Mutating a nanobody against a Mycoplasma NifU domain protein

The target was the NIF system FeS cluster assembly NifU N-terminal domain-containing protein from Mycoplasma amphoriforme.

Target sequence: MDNFDFYLKIKDHQIIDIKYCGEGCVISISANEILCENILEKSQTKAIKIFENFLQLVTTGKPILKSALPEIFFVFDKLYLQPGRINCASLATNSLLKFLESHS

Starting nanobody, numbered sequentially: QVQLQESGGGLVQPGGSLRLSCAASGSPFSDYVLGWYRQAPGKQREPVAISMDERMKGYAEPVKGRFTISRDNAQNKVYLQMNSLKPEDTAVYYCWLVTYEPPRGSWGQGTQVTVSS

The predicted pose of the binder on its target:
Amino acid sequence: MDNFDFYLKIKDHQIIDIKYCGEGCVISISANEILCENILEKSQTKAIKIFENFLQLVTTGKPILKSALPEIFFVFDKLYLQPGRINCASLATNSLLKFLESHS
Amino acid sequence: QVQLQESGGGLVQPGGSLRLSCAASGSPFSDYVLGWYRQAPGKQREPVAISMDERMKGYAEPVKGRFTISRDNAQNKVYLQMNSLKPEDTAVYYCWLVTYEPPRGSWGQGTQVTVSS
Repeated sequence: MDNFDFYLKIKDHQIIDIKYCGEGCVISISANEILCENILEKSQTKAIKIFENFLQLVTTGKPILKSALPEIFFVFDKLYLQPGRINCASLATNSLLKFLESHS
Repeated sequence: QVQLQESGGGLVQPGGSLRLSCAASGSPFSDYVLGWYRQAPGKQREPVAISMDERMKGYAEPVKGRFTISRDNAQNKVYLQMNSLKPEDTAVYYCWLVTYEPPRGSWGQGTQVTVSS
């Protein structure tokens, strides 16, 4: 069972720190690590675009706008062919997106 | 605790090949995500290749078809075979590993790859 807590520090509309703790499958941990490394020091707006494009990628195999999504995330571009693993990859992103959208 | 030891960097002419390796110490890692990032002077660190499991591997667009990531789970090693090297491949290459305990990614020290005529 995947269970993660994320901790963010935001200053001047930028994500200046992000950490998480918890447990889960390798796919969810990999997604969390890639998310943290790629939204650090990004604006909230840019992070939201990354989240939206990542969610589209893992569910459909394509982002909304390819240039908005860092290249590393495309390792997940065939995950949509494995429906049982999509939730593992998207859990943290869904929660973070809701959080940032409600506090922007 | 996972410790990462990189090797195989060096100076090579354009069109040449290098094989990077990274030894990960600790428990057997058959389920771990393994990868390589690189950072060129004055640029952000960028992903090069990732192995999510035995079947799911991904490559950055500039290296697709030229670089191959592979893993040896029995020896806890990950490799990056770099063929048809170009000057724009010049960078410090970092081994990257995701662990279950603690649930985080770890970076190696980096190994320099220089492609120069």

Every structure and binding outcome here was computed, and none was measured.

The first mutant changed M to I at position 56 in the nanobody's CDR2, where methionine lay against target L79. Binding was expected to decrease relative to the starting design, which remained the reference. No reliable pose emerged. Possibly the shorter, branched isoleucine could not match methionine's flexible reach.

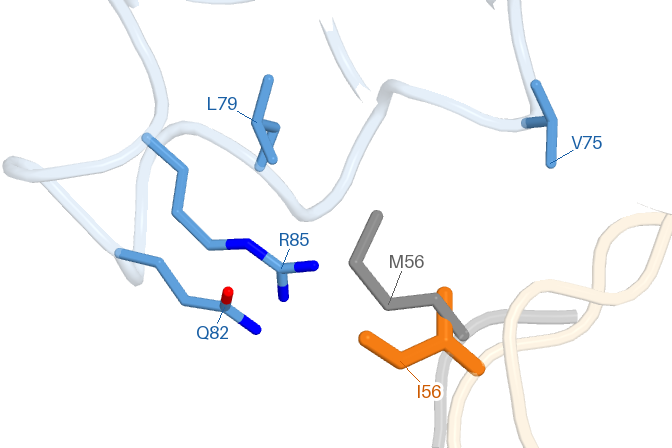
M56I overlaid on the earlier pose near target L79, with the old side chain gray, the new one orange and target residues blue. Only one of the repeated predictions is pictured each time, with dashes for its possible hydrogen bonds; the text follows the consensus of the predictions, so the two can differ.

Next came V to L at position 33 in CDR1, where valine touched target V26 and S30. This mutant showed reduced predicted binding and was dropped. Its placement was uncertain, but leucine may have been too big for the space.

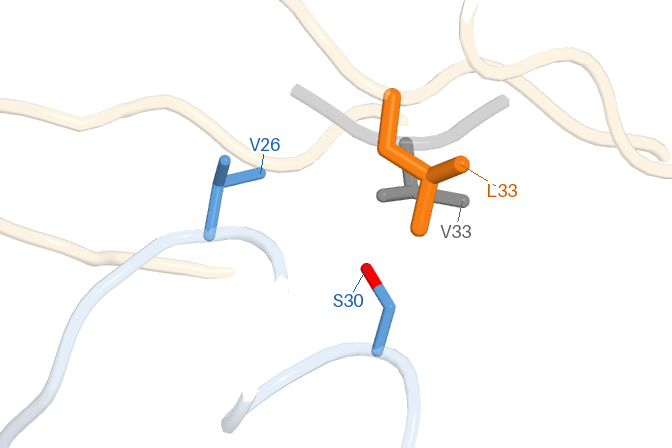
V33L with target V26 and S30.

In CDR2, M to L at position 52 came with K to T at position 57. Methionine sat against target I27, V75 and F76, while lysine grazed V75. The mutant gained a great deal of predicted affinity and became the reference. Both new residues kept those contacts. Elsewhere, nanobody Y37 now hydrogen-bonded to and leaned on target E37, and nanobody R104 reached target I29. Leucine plausibly suited the greasy patch, though neither mutation was tested alone.

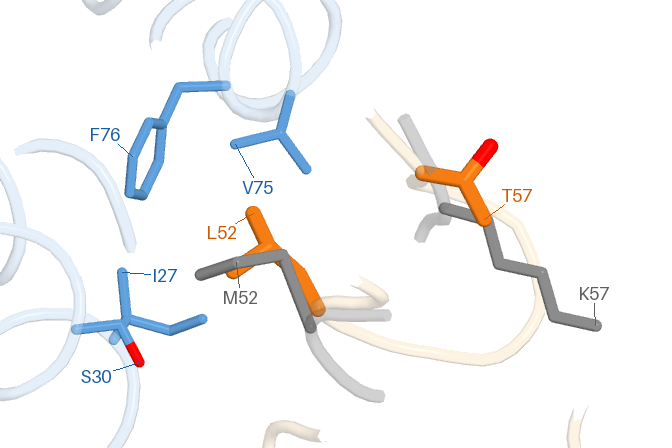
M52L and K57T with target I27, S30, V75 and F76.

G to P at position 105 replaced a CDR3 residue with no lasting target contact. The predicted effect was inconsequential, so glycine stayed. Proline met target E33 and nanobody P103 met target G24, C25 and V26, but contacts with target I34, C25 and I29 were lost elsewhere, perhaps cancelling the gains.

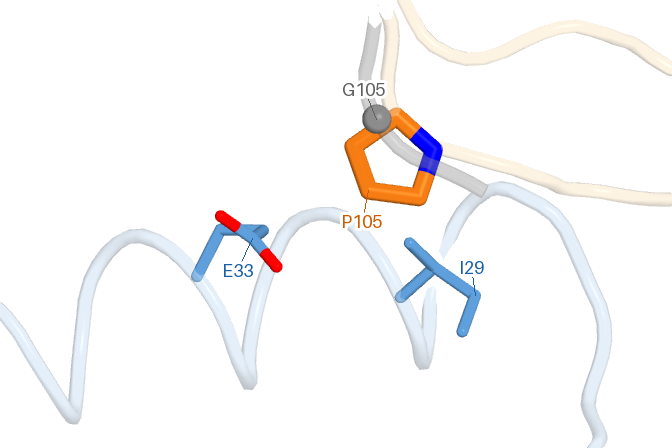
G105P with target I29 and E33.

Y to R at position 59 altered a CDR2 residue that brushed target E71 and I72. Binding was expected to fall, and the reference stood. Arginine made the same faint contacts, while nanobody K64 ended up near target K66, so repulsion may have contributed.

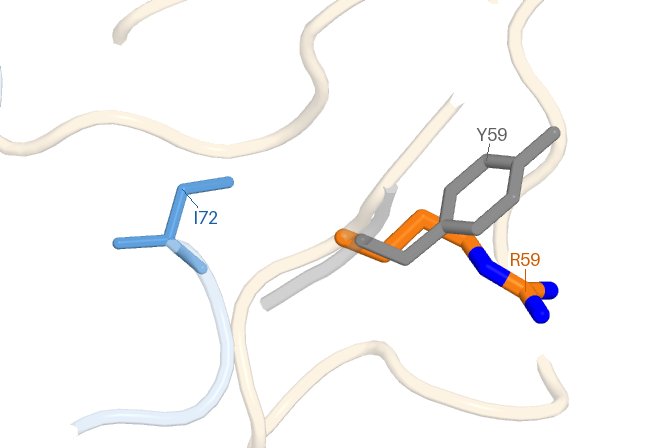
Y59R with target I72.

R to Y at position 104 in CDR3 replaced an arginine that touched target I29 and hydrogen-bonded to the backbone of target Y20 and G22. Predicted binding improved, making this the reference. Tyrosine kept the G22 bond and I29 contact and lay against target Y20 and C21, although nanobody W96 left target S30. The ring probably covered this strand better.

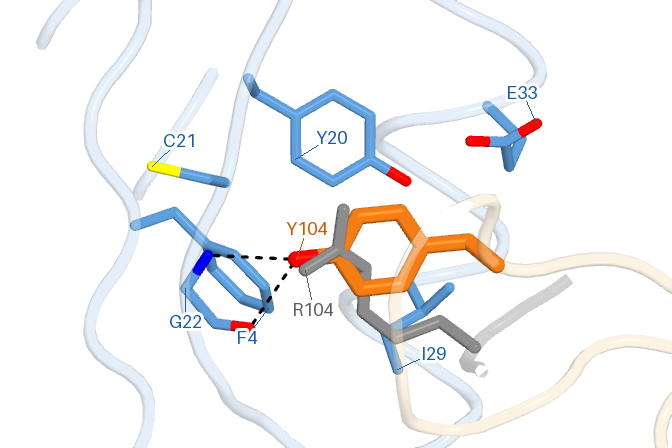
R104Y with target Y20, C21, G22 and I29.

Y to W at position 100 was paired with P to Y at position 103, both in CDR3. The old tyrosine rested on target C25 and V26, and proline skimmed target E33. The mutant lost much predicted affinity and was discarded. Tryptophan only grazed V26, Y103 found no stable partner, and nanobody Y104 lost target C21. The added bulk may have shifted the loop.

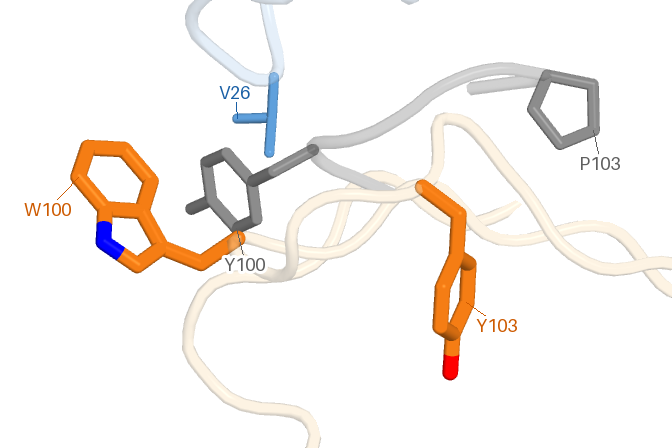
Y100W and P103Y near target V26, with the old binder overlaid on the new pose.

I to T at position 50 came with R to N at position 55 in CDR2. Isoleucine contacted target I34, I72 and V75, while arginine had no regular partner. The pair was predicted to be strongly detrimental and was dropped. Threonine kept only V75, N55 stayed uninvolved, and nanobody K64 lost packing against target E71. Poorer hydrophobic coverage at 50 was the likelier cause.

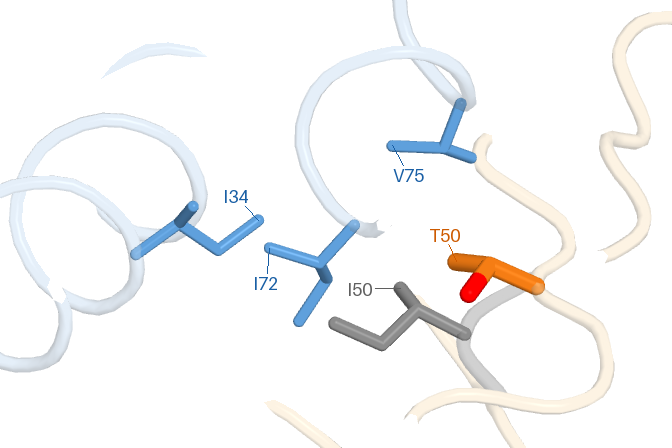
I50T with target I34, I72 and V75.

M to V at position 56 was combined with Y to W at position 100. In the reference, these residues touched target K78 and L79, and C25 and V26, respectively. Binding was expected to drop sharply, so neither was kept. No dependable pose was found, and either the shortening at 56 or the bulk at 100 could have been responsible.

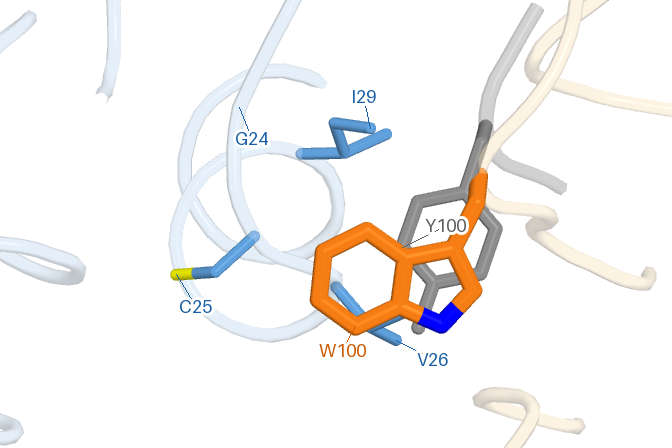
Y100W with target G24, C25, V26 and I29.

G to E at position 58 in CDR2 accompanied P to E at position 103. Glycine lightly touched target I72 and V75, and proline target E33. The mutant showed greatly reduced predicted binding and was set aside. It had no convincing pose, though both new acids would have been near acidic target residues, E71 and E33.

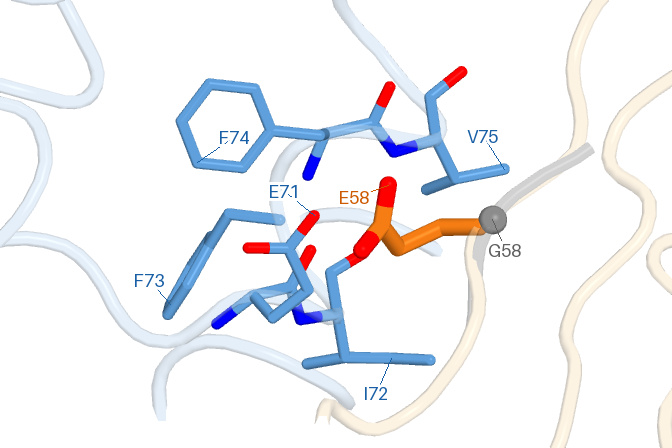
G58E overlaid on the earlier pose near target E71, I72 and V75.

L to F at position 52 came with Y to L at position 104. Leucine sat on target I27, V75 and F76, and tyrosine on target Y20, C21, G22 and I29. Predicted affinity fell steeply, leaving the reference unchanged. The pose was unresolved. Crowding at 52 and loss of the ring at 104 were both plausible causes.

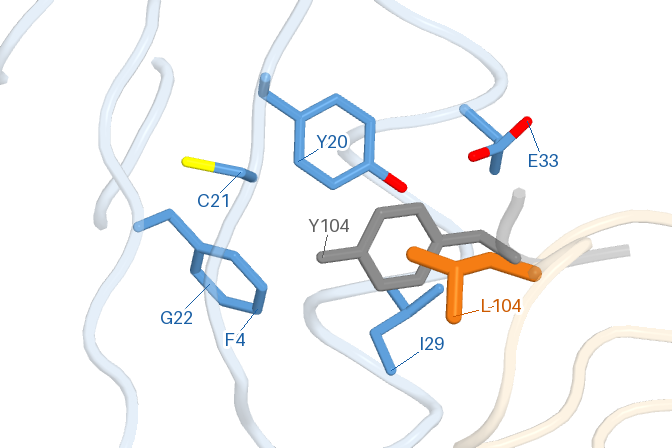
Y104L with target Y20, C21, G22 and I29.

M to T at position 56 and Y to D at position 100 replaced the residues against target K78 and L79, and C25 and V26. The computed verdict was heavily detrimental, and both were dropped. Threonine merely brushed target V75, and aspartate target G24 and V26. Nanobody Y37 lost its bond to target E37, and nanobody Y104 slid from target Y20 and C21 to E23. Both replacements may have been too short.

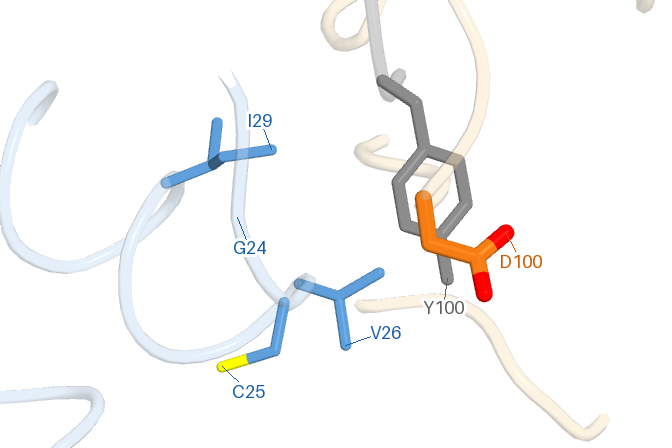
Y100D with target G24, C25, V26 and I29.

I to N at position 50, which touched target I34, I72 and V75, was paired with P to R at position 103, at the edge of target E33. Binding was expected to decrease greatly, and the reference held. No trustworthy pose resulted. Asparagine probably suited that oily patch poorly, though arginine's share was unknown.

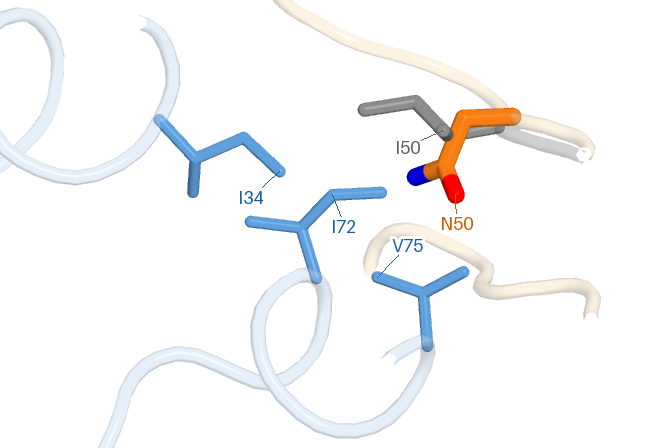
I50N overlaid on the earlier pose near target I34, I72 and V75.

Y to E at position 100 came with Y to F at position 104. The first tyrosine touched target C25 and V26, while the second covered target Y20, C21 and I29 and bonded to G22. Predicted binding was about unchanged, and the reference stayed. Glutamate contacted C25 and I29, while phenylalanine kept Y20 and I29 without the hydrogen bond. The ring may have mattered more than its hydroxyl, unless glutamate offset a loss.

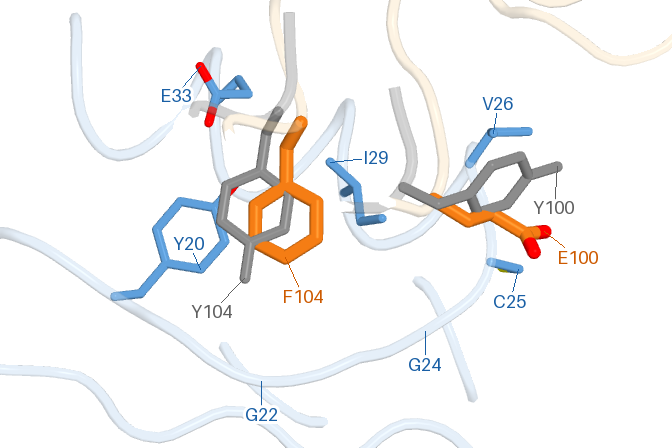
Y104F and Y100E with target Y20, G22, C25, V26 and I29.

F to L at position 29, a CDR1 site with no persistent target contact, accompanied Y to R at position 104, on target Y20, C21, G22 and I29. The mutant lost predicted affinity and was not kept. Leucine stayed off the target, and arginine only skimmed target Y20, I29 and E33, consistent with the earlier preference for tyrosine.

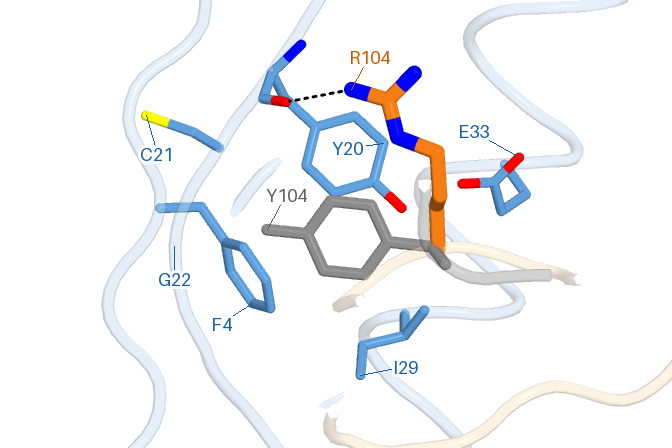
Y104R with target Y20, I29 and E33.

M to E at position 56 alone changed the residue against target K78 and L79. It was computed to be detrimental, so methionine stayed. Glutamate kept K78 but lost L79 and sat near target D77, suggesting charge repulsion on top of lost hydrophobic contact.

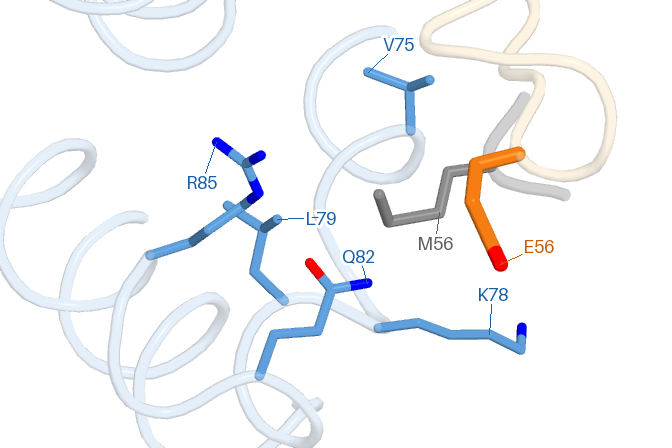
M56E with target V75, K78 and L79.

M to F at position 56, again at target K78 and L79, came with Y to T at position 104, on the target's Y20 strand and I29. Binding was expected to weaken greatly, and both were discarded. With no credible pose, a poorly fitting ring at 56 could not be told apart from a missing ring at 104.

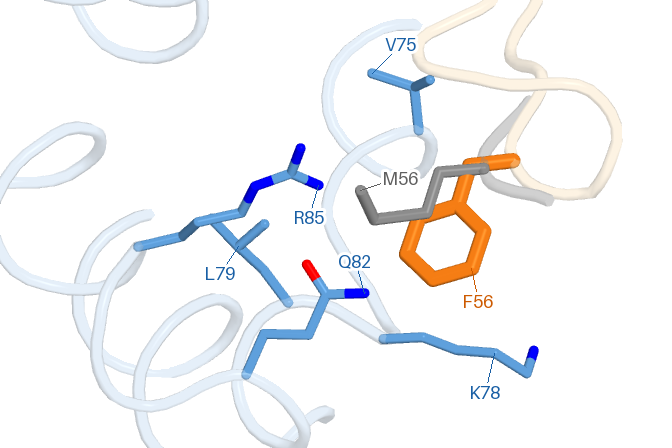
M56F with target V75, K78 and L79.

Y to E at position 100, against target C25 and V26, was combined with G to P at position 105, which had no consistent contact. The mutant showed improved predicted binding and became the reference. Glutamate kept C25, proline grazed target E33, and nanobody Y104 lost target C21. These contacts did not explain the gain. Proline may have stiffened the loop, although alone it had been neutral in an earlier reference.

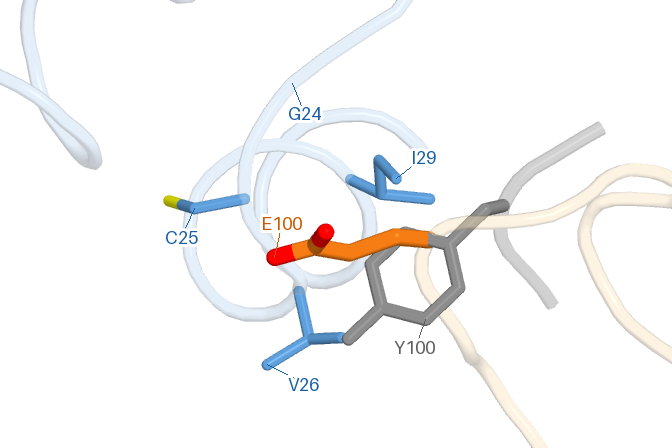
Y100E with target G24, C25, V26 and I29.

That mutant was the best overall, carrying M52L, K57T, Y100E, R104Y and G105P. It had a confidently modelled interface and was predicted to bind far better than the start.

Final sequence: QVQLQESGGGLVQPGGSLRLSCAASGSPFSDYVLGWYRQAPGKQREPVAISLDERMTGYAEPVKGRFTISRDNAQNKVYLQMNSLKPEDTAVYYCWLVTEEPPYPSWGQGTQVTVSS

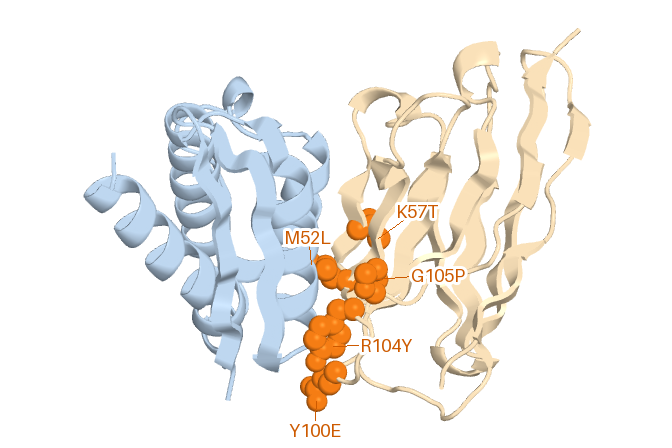
The final complex, with the target pale blue, the nanobody pale orange and side chains differing from the start as orange spheres.

Overall, the predictions favored aliphatic side chains on the target's hydrophobic helical face: nanobody I50 on I34, I72 and V75, L52 on I27, V75 and F76, a compact V33 on V26 and S30, and a flexible M56 on K78 and L79. They also favored an aromatic ring at nanobody 104 against target Y20 and I29, and glutamate at 100 together with proline at 105. Nanobody Y37, P47, K64, W96 and V98, never mutated, supported the interface at target E37, I72, E71, E33 and V26/I29, respectively. The predictions argued against leucine at 33, arginine at 59 and every replacement tried at 56. Evidence from paired mutations alone also counted against polar residues at 50, tryptophan or aspartate at 100, and replacing P103.